# Design review: a two-helix minibinder against a stress-response A/B barrel protein

The target is the stress-response A/B barrel domain-containing protein from Lasiosphaeriaceae.

Target sequence: MRKIQQRAAKRAAASVATGVMFYLMISNPRSLRTLPVTHAVMIQFNENATAWAIEDACNWMFSLQDSCRHPYSGRPYVSSIACGKDSSPERPEDGPTYVVVAEFETDGEKDYFIHKDPAHLEALREIEPLIEKATVLDYSSGLI

Starting binder, the first reference: MRRVTASQAIRLLRRLARLLKNGGSASDIARAARRTNRAVRRWRRQQRRRRRRNRRGRRRRRS

In silico complex, binder last:
Amino acid sequence: MRKIQQRAAKRAAASVATGVMFYLMISNPRSLRTLPVTHAVMIQFNENATAWAIEDACNWMFSLQDSCRHPYSGRPYVSSIACGKDSSPERPEDGPTYVVVAEFETDGEKDYFIHKDPAHLEALREIEPLIEKATVLDYSSGLI
Amino acid sequence: MRRVTASQAIRLLRRLARLLKNGGSASDIARAARRTNRAVRRWRRQQRRRRRRNRRGRRRRRS
Repeated sequence: MRKIQQRAAKRAAASVATGVMFYLMISNPRSLRTLPVTHAVMIQFNENATAWAIEDACNWMFSLQDSCRHPYSGRPYVSSIACGKDSSPERPEDGPTYVVVAEFETDGEKDYFIHKDPAHLEALREIEPLIEKATVLDYSSGLI
Repeated sequence: MRRVTASQAIRLLRRLARLLKNGGSASDIARAARRTNRAVRRWRRQQRRRRRRNRRGRRRRRS
């Protein structure tokens, strides 16, 4: 299966610096505009991240459901957020993997979240220094 | 099966990522995406319920 360890060149650099650049090639452009989009990020935190800092990061992510808003209407647009820990990782030497998942009604809302939303960008600036590796997936069910 | 953990969600997400990276067939990718989406949504619902209980439980302190 995936060997993050021995495929290091693939696993680390691509995941951290460019989460958005690995946007899924399976997106079907026309239909995806009208269906829910899931934005999932799998994270391994570095040694600077204490358990409290990670818990605070998850709580901050949860708060984005309320604080991320459409720029003109002011309405919340993040349909749901979840954050969790894989406490039994396949590679314990890599440390635990966490996952943050956000759902949006449209691809445009997901793009705004990632690129423009000031609440999300503020949270990312504070959390990103704690991240050793991240893998991003965007997808919609049934659209290929 | 009924309960989806973060570990199971991560495994499905990793499988989907691998299929995309390795160029799996369109039907394999679509099937994996549907399976992953169902599992992730179930996990989010379960976590939302846990979080609501924990907020009330923080007032209780795991009491």

Every structure and every outcome below was computed, and no experiment stands behind any of them.

## p.Ala9Val

Ala9 sat in the binder's helix 1 and made no steady contact with the target. This replacement enlarged the side chain while keeping it nonpolar.

The predicted effect was positive and large, and the variant became the reference. Val9 made only slight contact with target Val99 and Val101. Elsewhere, binder Ala33 and Asn37 picked up contacts with target Tyr139, while Arg44 no longer packed against Val101. A larger nonpolar side chain probably suits the two target valines, though such light contact does not fully explain so large a gain.

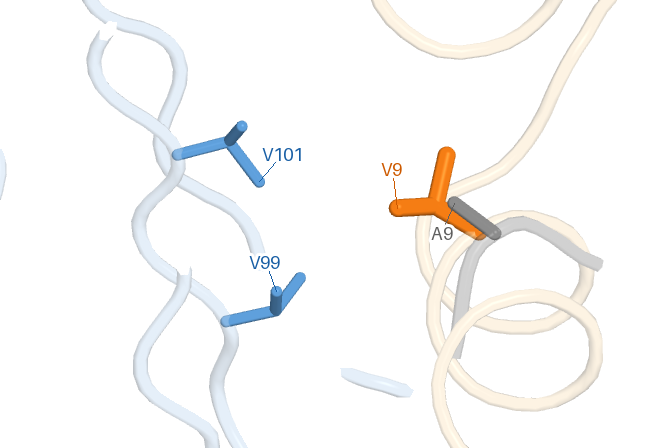
p.Ala9Val beside target Val99 and Val101, with the old side chain in gray, the new one in orange and the target's residues in blue. In every panel, a dashed line is a polar contact in that particular model; the text counts only contacts that most of the models share.

## p.Arg59Gly

Arg59 lay in the loop near the binder's C-terminus, with no steady target contact. The replacement removed both its charge and its side chain.

Predicted affinity was essentially unchanged, so the reference stayed as it was. Gly59 touched nothing on the target either. With no contact before or after, a neutral result is unsurprising.

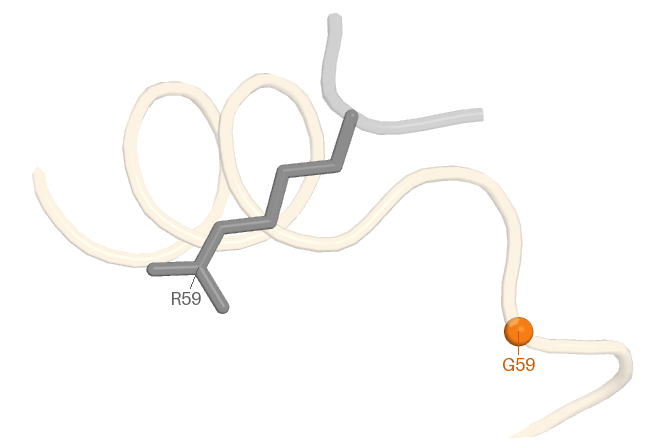
p.Arg59Gly, with the old binder laid onto the new pose and no target residue close enough to be drawn.

## p.Ile10Met, p.Leu20Met and p.Arg44Phe

Three replacements were made together. In helix 1, Ile10 packed against target Met42, Asp86, Thr97 and Val99, and Leu20 lightly met Leu137. In helix 2, Arg44 hydrogen-bonded to target Gln65 and packed against Ser80 and Ala82.

The calculation neither favored nor disfavored the set, and the reference was kept. Met10 lost the contact with Thr97, and Met20 packed more firmly on Leu137. Phe44 spread over target Ser80, Ile81, Ala82, Val101, Ala102 and Glu103. Binder Asn37 let go of Tyr139, while Arg14 gave up packing on Met42 and formed a salt bridge with Asp86. Gains and losses may have offset one another, but this variant could not assign them to single edits.

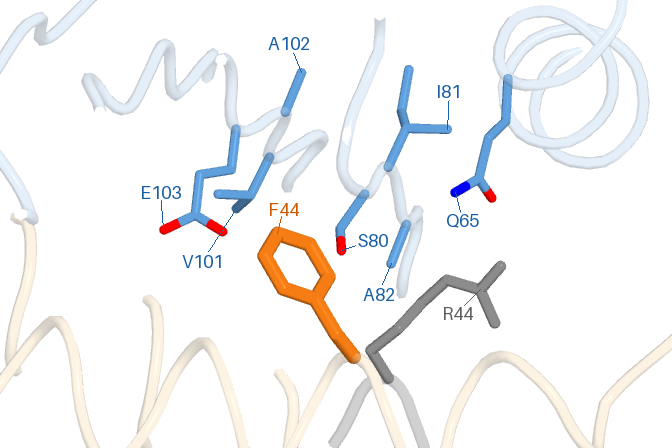
p.Arg44Phe from the triple variant, near target Gln65, Ser80, Ile81, Ala82, Val101, Ala102 and Glu103.

## p.Ala17Lys

Ala17, in helix 1, packed against target Leu137. The replacement exchanged a small nonpolar side chain for a long, positively charged one.

Predicted affinity decreased sharply, and the variant was set aside. Lys17 still packed on Leu137 and also reached target Thr135. The one recorded loss was distant: binder Ser7 no longer hydrogen-bonded to the backbone of target Ser88. These contacts do not account for the size of the drop.

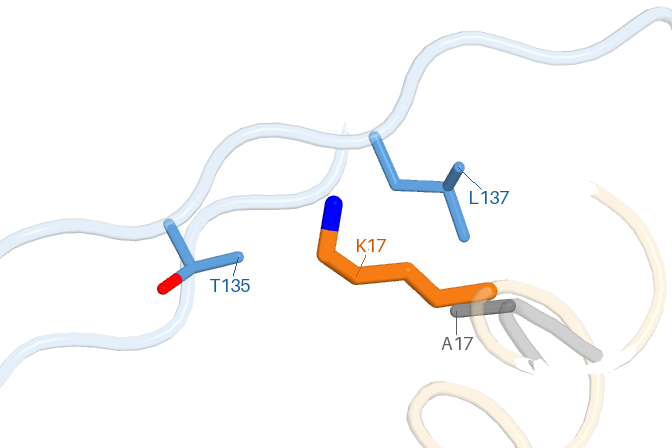
p.Ala17Lys near target Thr135 and Leu137, with the old binder laid onto the new pose.

## p.Leu13Ser, p.Leu16Asn and p.Arg51Lys

Two helix 1 leucines and a helix 2 arginine changed together. Leu13 packed against target Ala40 and Met42, and Leu16 against Leu137 and Tyr139. Arg51 hydrogen-bonded to target Asn59 and packed on Phe62.

The set was strongly disfavored by the calculation, so the reference did not change. The model was too uncertain about how this variant would sit on the target for new contacts to be read. Swapping two nonpolar side chains for smaller or polar ones probably weakened the greasy face of helix 1, but the separate shares of the three edits remained unknown.

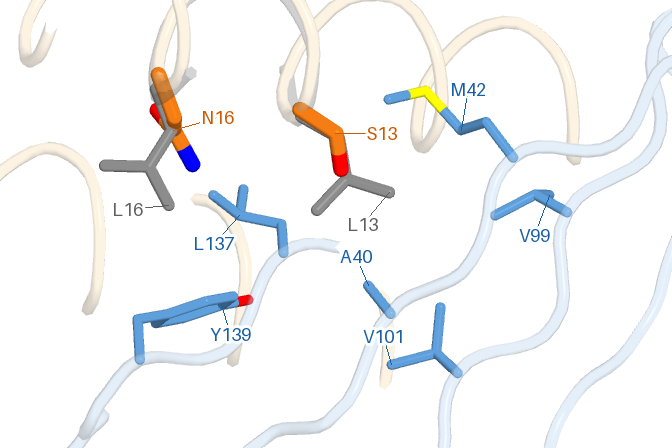
p.Leu13Ser and p.Leu16Asn, laid onto the earlier design's pose near target Ala40, Met42, Val99, Val101, Leu137 and Tyr139.

## p.Leu16Ser

Here a Leu16 replacement was tried alone. The leucine packed against target Leu137 and Tyr139 from helix 1, and serine offered a smaller, polar side chain in its place.

The predicted effect was negative, and again large; the leucine stayed. Ser16 had no steady target contact. Binder Thr36 moved onto Tyr139, but Ala33 left it, and Ser7 lost its hydrogen bond to the backbone of target Ser88. The likely reason is that serine was too small and too polar to replace leucine's nonpolar cover over Leu137 and Tyr139.

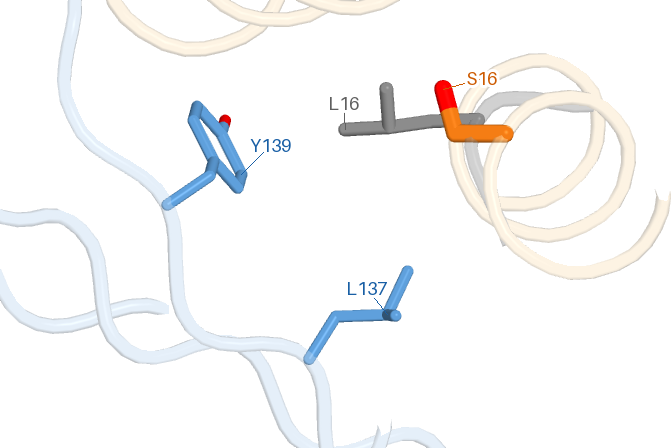
p.Leu16Ser near target Leu137 and Tyr139.

## p.Arg61Ala

Arg61 was another arginine in the C-terminal loop, without steady target contact. Alanine took away its charge and most of its length.

No meaningful change in predicted affinity followed, and the reference was retained. Ala61 made no steady contact, consistent with a position away from the modelled interface.

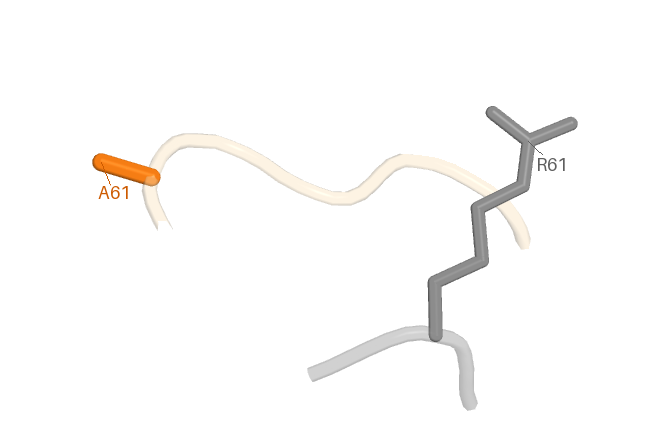
p.Arg61Ala, with the old binder laid onto the new pose and no target residue close enough to be drawn.

## p.Arg44Phe alone

This replacement, seen earlier alongside two methionines, was now tested by itself. Arg44 hydrogen-bonded to target Gln65 and packed on Ser80 and Ala82.

Predicted affinity increased, plainly though not hugely, and Phe44 was carried forward. It packed against target Ser80, Ile81, Ala82, Val101, Ala102 and Glu103. This came despite losses elsewhere: binder Ala33 and Asn37 left Tyr139, and Gln47 lost its hydrogen bond to the backbone of Cys83. A broad aromatic side chain probably suited this largely nonpolar patch better than a charged one.

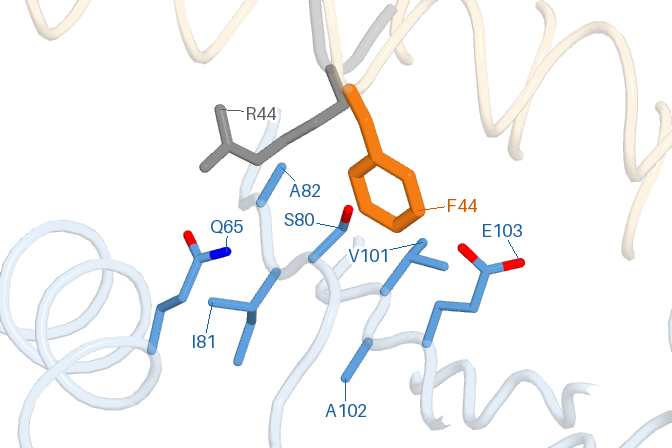
p.Arg44Phe alone, near target Gln65, Ser80, Ile81, Ala82, Val101, Ala102 and Glu103.

## p.Arg59Gly, revisited

The loop replacement was repeated on the reference that now held Val9 and Phe44. Arg59 still had no steady target contact.

The predicted effect was again neutral, and arginine remained. Gly59 made no steady contact, so the new background had not given this position a visible role.

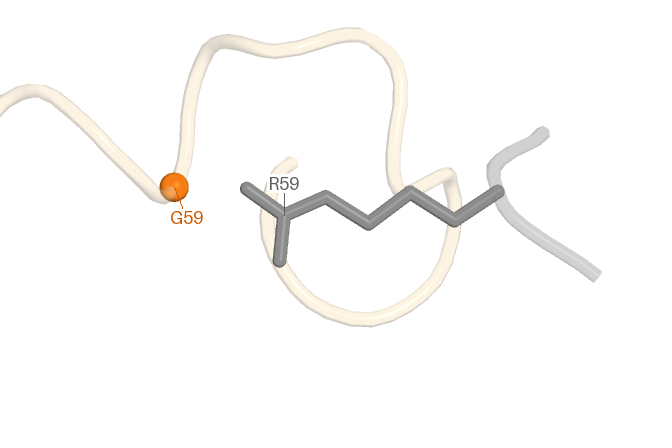
p.Arg59Gly in the updated reference, with the old binder laid onto the new pose and no target residue close enough to be drawn.

## p.Ala17Leu, p.Thr36Ile and p.Arg51Gln

Ala17, in helix 1, lightly met target Leu137. In helix 2, Thr36 packed on Tyr139 and Arg51 on Phe62. The first two replacements added nonpolar bulk; the third removed a positive charge.

The combination was heavily disfavored by the calculation, and none of it was kept. Its predicted placement on the target was too unsure to supply trustworthy contacts. The cause could lie in any of the three edits, or in their combination.

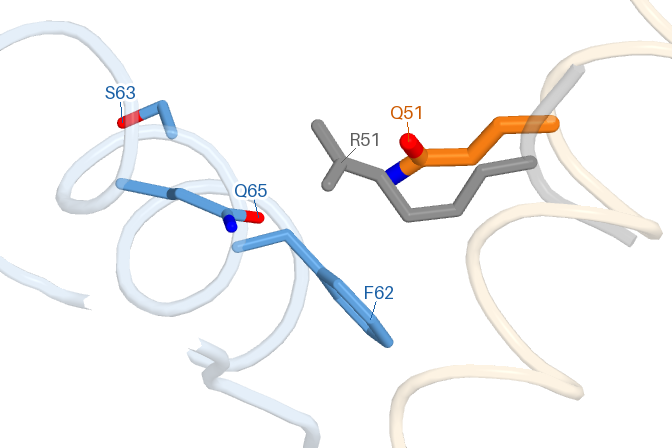
p.Arg51Gln from the triple variant, laid onto the earlier design's pose near target Phe62, Ser63 and Gln65.

## p.Leu13Val, p.Lys21Phe and p.Ala30Ile

Leu13, in helix 1, packed on target Ala40, Met42 and Leu137. Lys21, in the same helix, had no steady target contact, and Ala30, in helix 2, lightly met Ile144. Valine shortened the first side chain, while the other two replacements added nonpolar bulk.

Predicted affinity fell a long way, leaving the reference in place. Once more the modelled position of the binder was too doubtful to yield new contacts. Valine's smaller size may have cost cover at position 13, but the other edits could equally have been responsible.

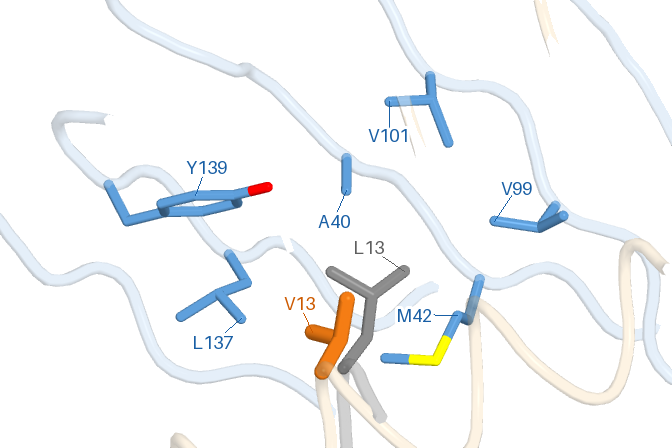
p.Leu13Val from the triple variant, laid onto the earlier design's pose near target Ala40, Met42, Val99, Val101, Leu137 and Tyr139.

## p.Ala17Lys, p.Asn37Thr and p.Val40Ile

The Lys17 replacement returned with two helix 2 edits. Ala17 lightly met target Leu137, Asn37 packed on Ser141, and Val40 made slight contact with Val101 and Tyr139.

This time the predicted effect was positive, a plain gain, and all three replacements entered the reference. Lys17 packed on target Thr135 and Leu137. Thr37 kept Ser141 and hydrogen-bonded to Tyr139, including through its own backbone. Ile40 packed on Val101, and Ala33 regained Tyr139, while Arg14 lost its hydrogen bond to Thr97. The extra nonpolar bulk of isoleucine probably helped near Val101, but the gain belongs to the set. Lys17 had made the same contacts in its unfavorable solo trial, so its value seems to depend on the surrounding design.

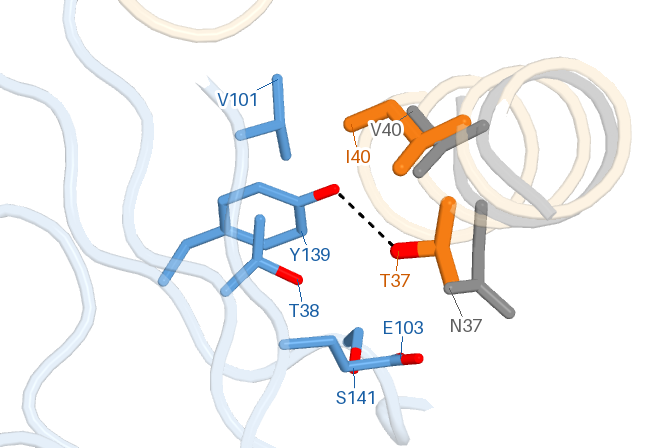
p.Asn37Thr and p.Val40Ile near target Thr38, Val101, Glu103, Tyr139 and Ser141.

## p.Ala30Glu, p.Arg61Ala and p.Arg62Ser

Ala30, in helix 2, lightly met target Ile144, while loop residues Arg61 and Arg62 had no steady target contact. Together the replacements added a negative charge and removed two positive ones.

The calculation registered no real difference, and the reference stood. Glu30 packed on Ile144, but binder Arg34 stopped doing so; Ala61 and Ser62 touched nothing steadily. One contact with Ile144 may simply have stood in for another.

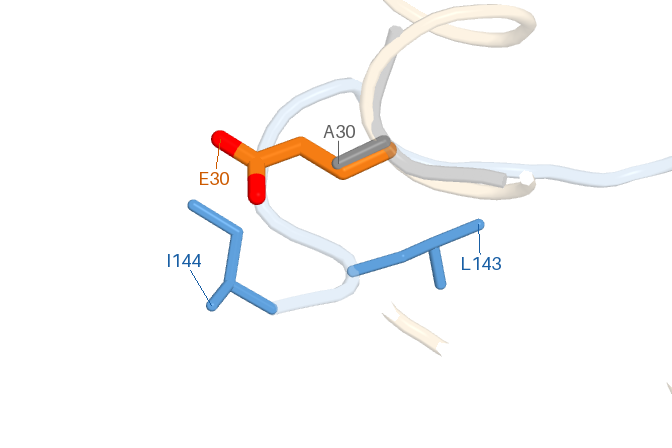
p.Ala30Glu from the triple variant, near target Leu143 and Ile144.

## p.Leu13Phe, p.Ile29Asn and p.Phe44Tyr

Leu13 packed on target Ala40 and Met42 from helix 1. In helix 2, Ile29 had no steady target contact, and Phe44 covered Ser80, Ile81, Ala82, Val101 and Glu103.

Predicted affinity decreased plainly, and the variant was dropped. Yet Phe13 touched more of the target: Thr38, Ala40, Met42, Val99, Val101, Leu137 and Tyr139. Tyr44 hydrogen-bonded to Gln65 but lost Val101 and Glu103, and Asn29 made no steady contact. Ser7 lost a hydrogen bond to the backbone of Ser87, and Arg14 left Met42. More contacts at position 13 did not bring a better prediction, and the edits cannot be separated.

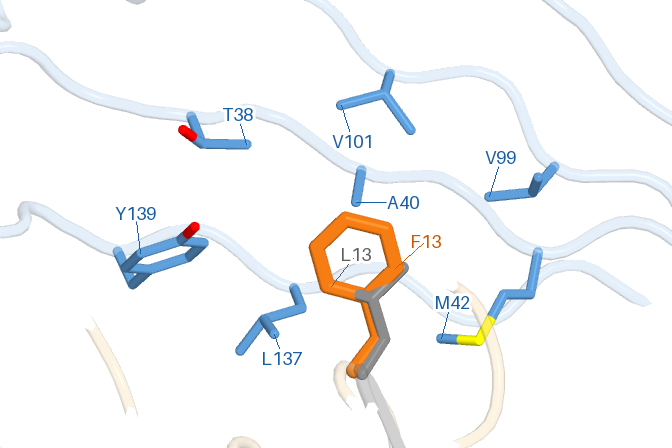
p.Leu13Phe from the triple variant, near target Thr38, Ala40, Met42, Val99, Val101, Leu137 and Tyr139.

## p.Arg62Ser

Arg62, in the C-terminal loop, had no steady target contact. Serine replaced its long charged side chain with a short polar one.

The prediction hardly moved, so arginine was retained. Ser62 also lacked steady contact. Binder Arg11 lost its salt bridge with target Glu90 in this model, without a visible penalty.

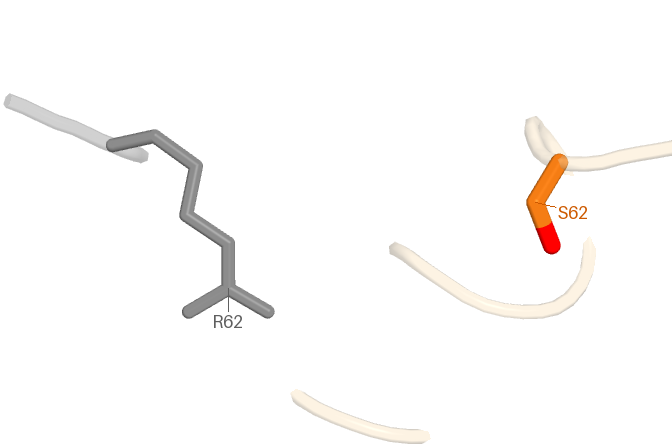
p.Arg62Ser, with the old binder laid onto the new pose and no target residue close enough to be drawn.

## p.Arg61Ala, revisited

Arg61 was replaced alone once more, now in the reference carrying Lys17, Thr37 and Ile40. It still made no steady target contact.

The predicted effect was neutral, as before, and the reference was unchanged. Ala61 gained no contact, so nothing suggested a direct role.

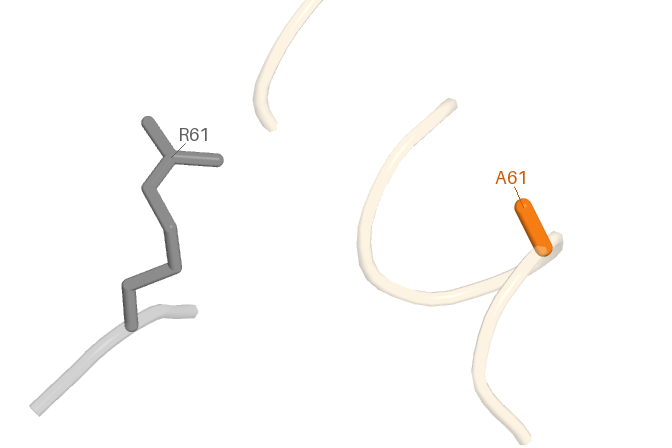
p.Arg61Ala in the updated reference, with the old binder laid onto the new pose and no target residue close enough to be drawn.

## p.Ala30Glu alone

Ala30, in helix 2, made slight contact with target Ile144. The replacement put a longer, negatively charged side chain there, this time without the loop edits.

It was neither favored nor disfavored to any useful degree, and alanine stayed. Glu30 had no steady target contact, and Arg11 again lost its salt bridge with Glu90. The original contact was slight, so little was probably at stake.

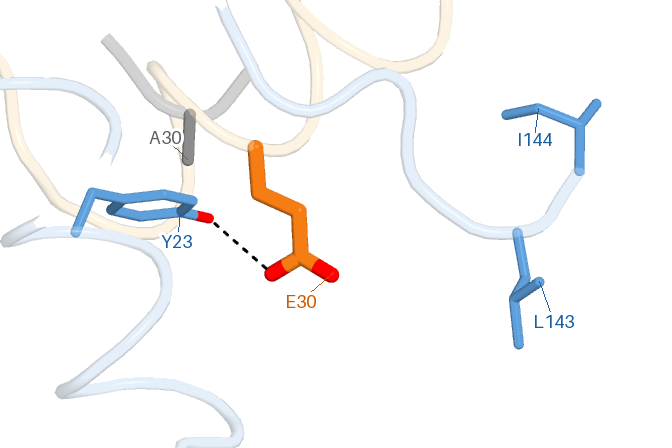
p.Ala30Glu alone, near target Tyr23, Leu143 and Ile144.

## p.Arg59Gly, in the latest reference

Arg59 was replaced with glycine in the reference containing Lys17, Thr37 and Ile40. The arginine had no steady target contact.

Predicted affinity stayed level, and the replacement was not adopted. Gly59 touched nothing steadily. Arg11 lost both its packing and its salt bridge with target Glu90, again with no clear effect on the outcome.

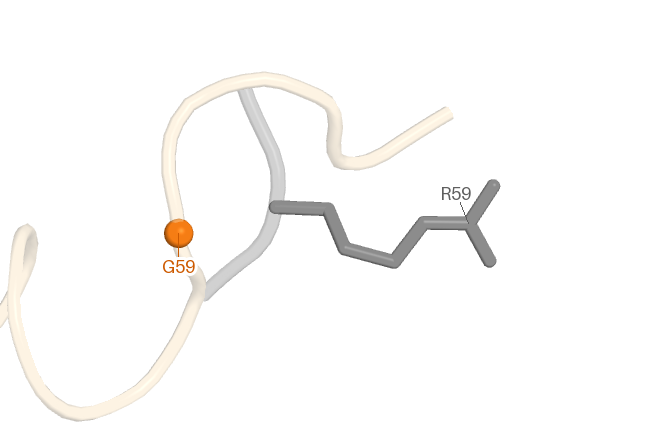
p.Arg59Gly in the latest reference, with the old binder laid onto the new pose and no target residue close enough to be drawn.

## The final design

The best design by prediction was the reference carrying Val9, Lys17, Thr37, Ile40 and Phe44. The calculation favored it over the starting binder by a large margin.

Final binder sequence: MRRVTASQVIRLLRRLKRLLKNGGSASDIARAARRTTRAIRRWFRQQRRRRRRNRRGRRRRRS

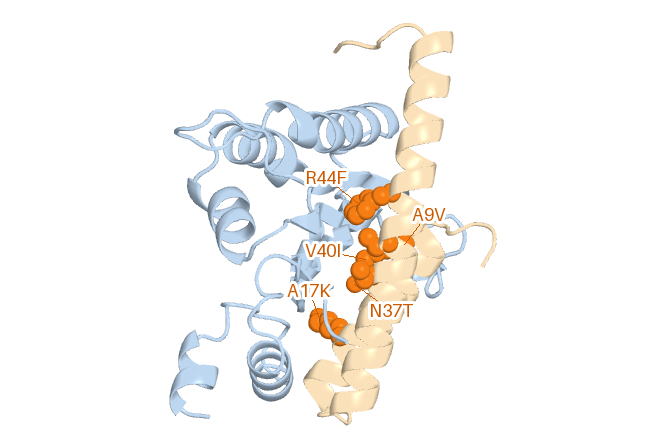
The whole final complex, with the target in pale blue, the binder in pale orange and the side chains that differ from the start shown as orange spheres.

## What this target wants from a binder

The predictions favor a nonpolar face on helix 1. Leu16 has the clearest support: serine alone was strongly disfavored there, so a large nonpolar side chain over target Leu137 and Tyr139 is worth keeping. Leu13 is the prudent choice beside Ala40 and Met42, although serine, valine and phenylalanine were tried there only in combinations. Val9 was favored alone, near Val99 and Val101.

On helix 2, position 44 favors phenylalanine over arginine against the patch around Ile81, Ala82 and Val101. Tyrosine is unproven, having appeared only in a disfavored combination. Thr37 and Ile40 belong to a favored set that also contained Lys17. Lysine at 17 should not be treated as a safe edit by itself, since it was strongly disfavored in an earlier background.

Some modelled contacts were never tested by replacement: Trp43 over Ala82, Cys83, Gly84, Val99 and Val101; Arg41 in a salt bridge with Glu103; and Ser7 hydrogen-bonding around Asp86 to Ser88. They are reasonable to preserve, on contact evidence alone. Arg51, beside Asn59 and Phe62, is also sensible to keep, but its replacements were never isolated.

The predictions advise against small or polar side chains at position 16, and against assuming that more contacts mean a better design. They show little to gain from Arg59, Arg61 or Arg62 in the loop, or from glutamate at position 30.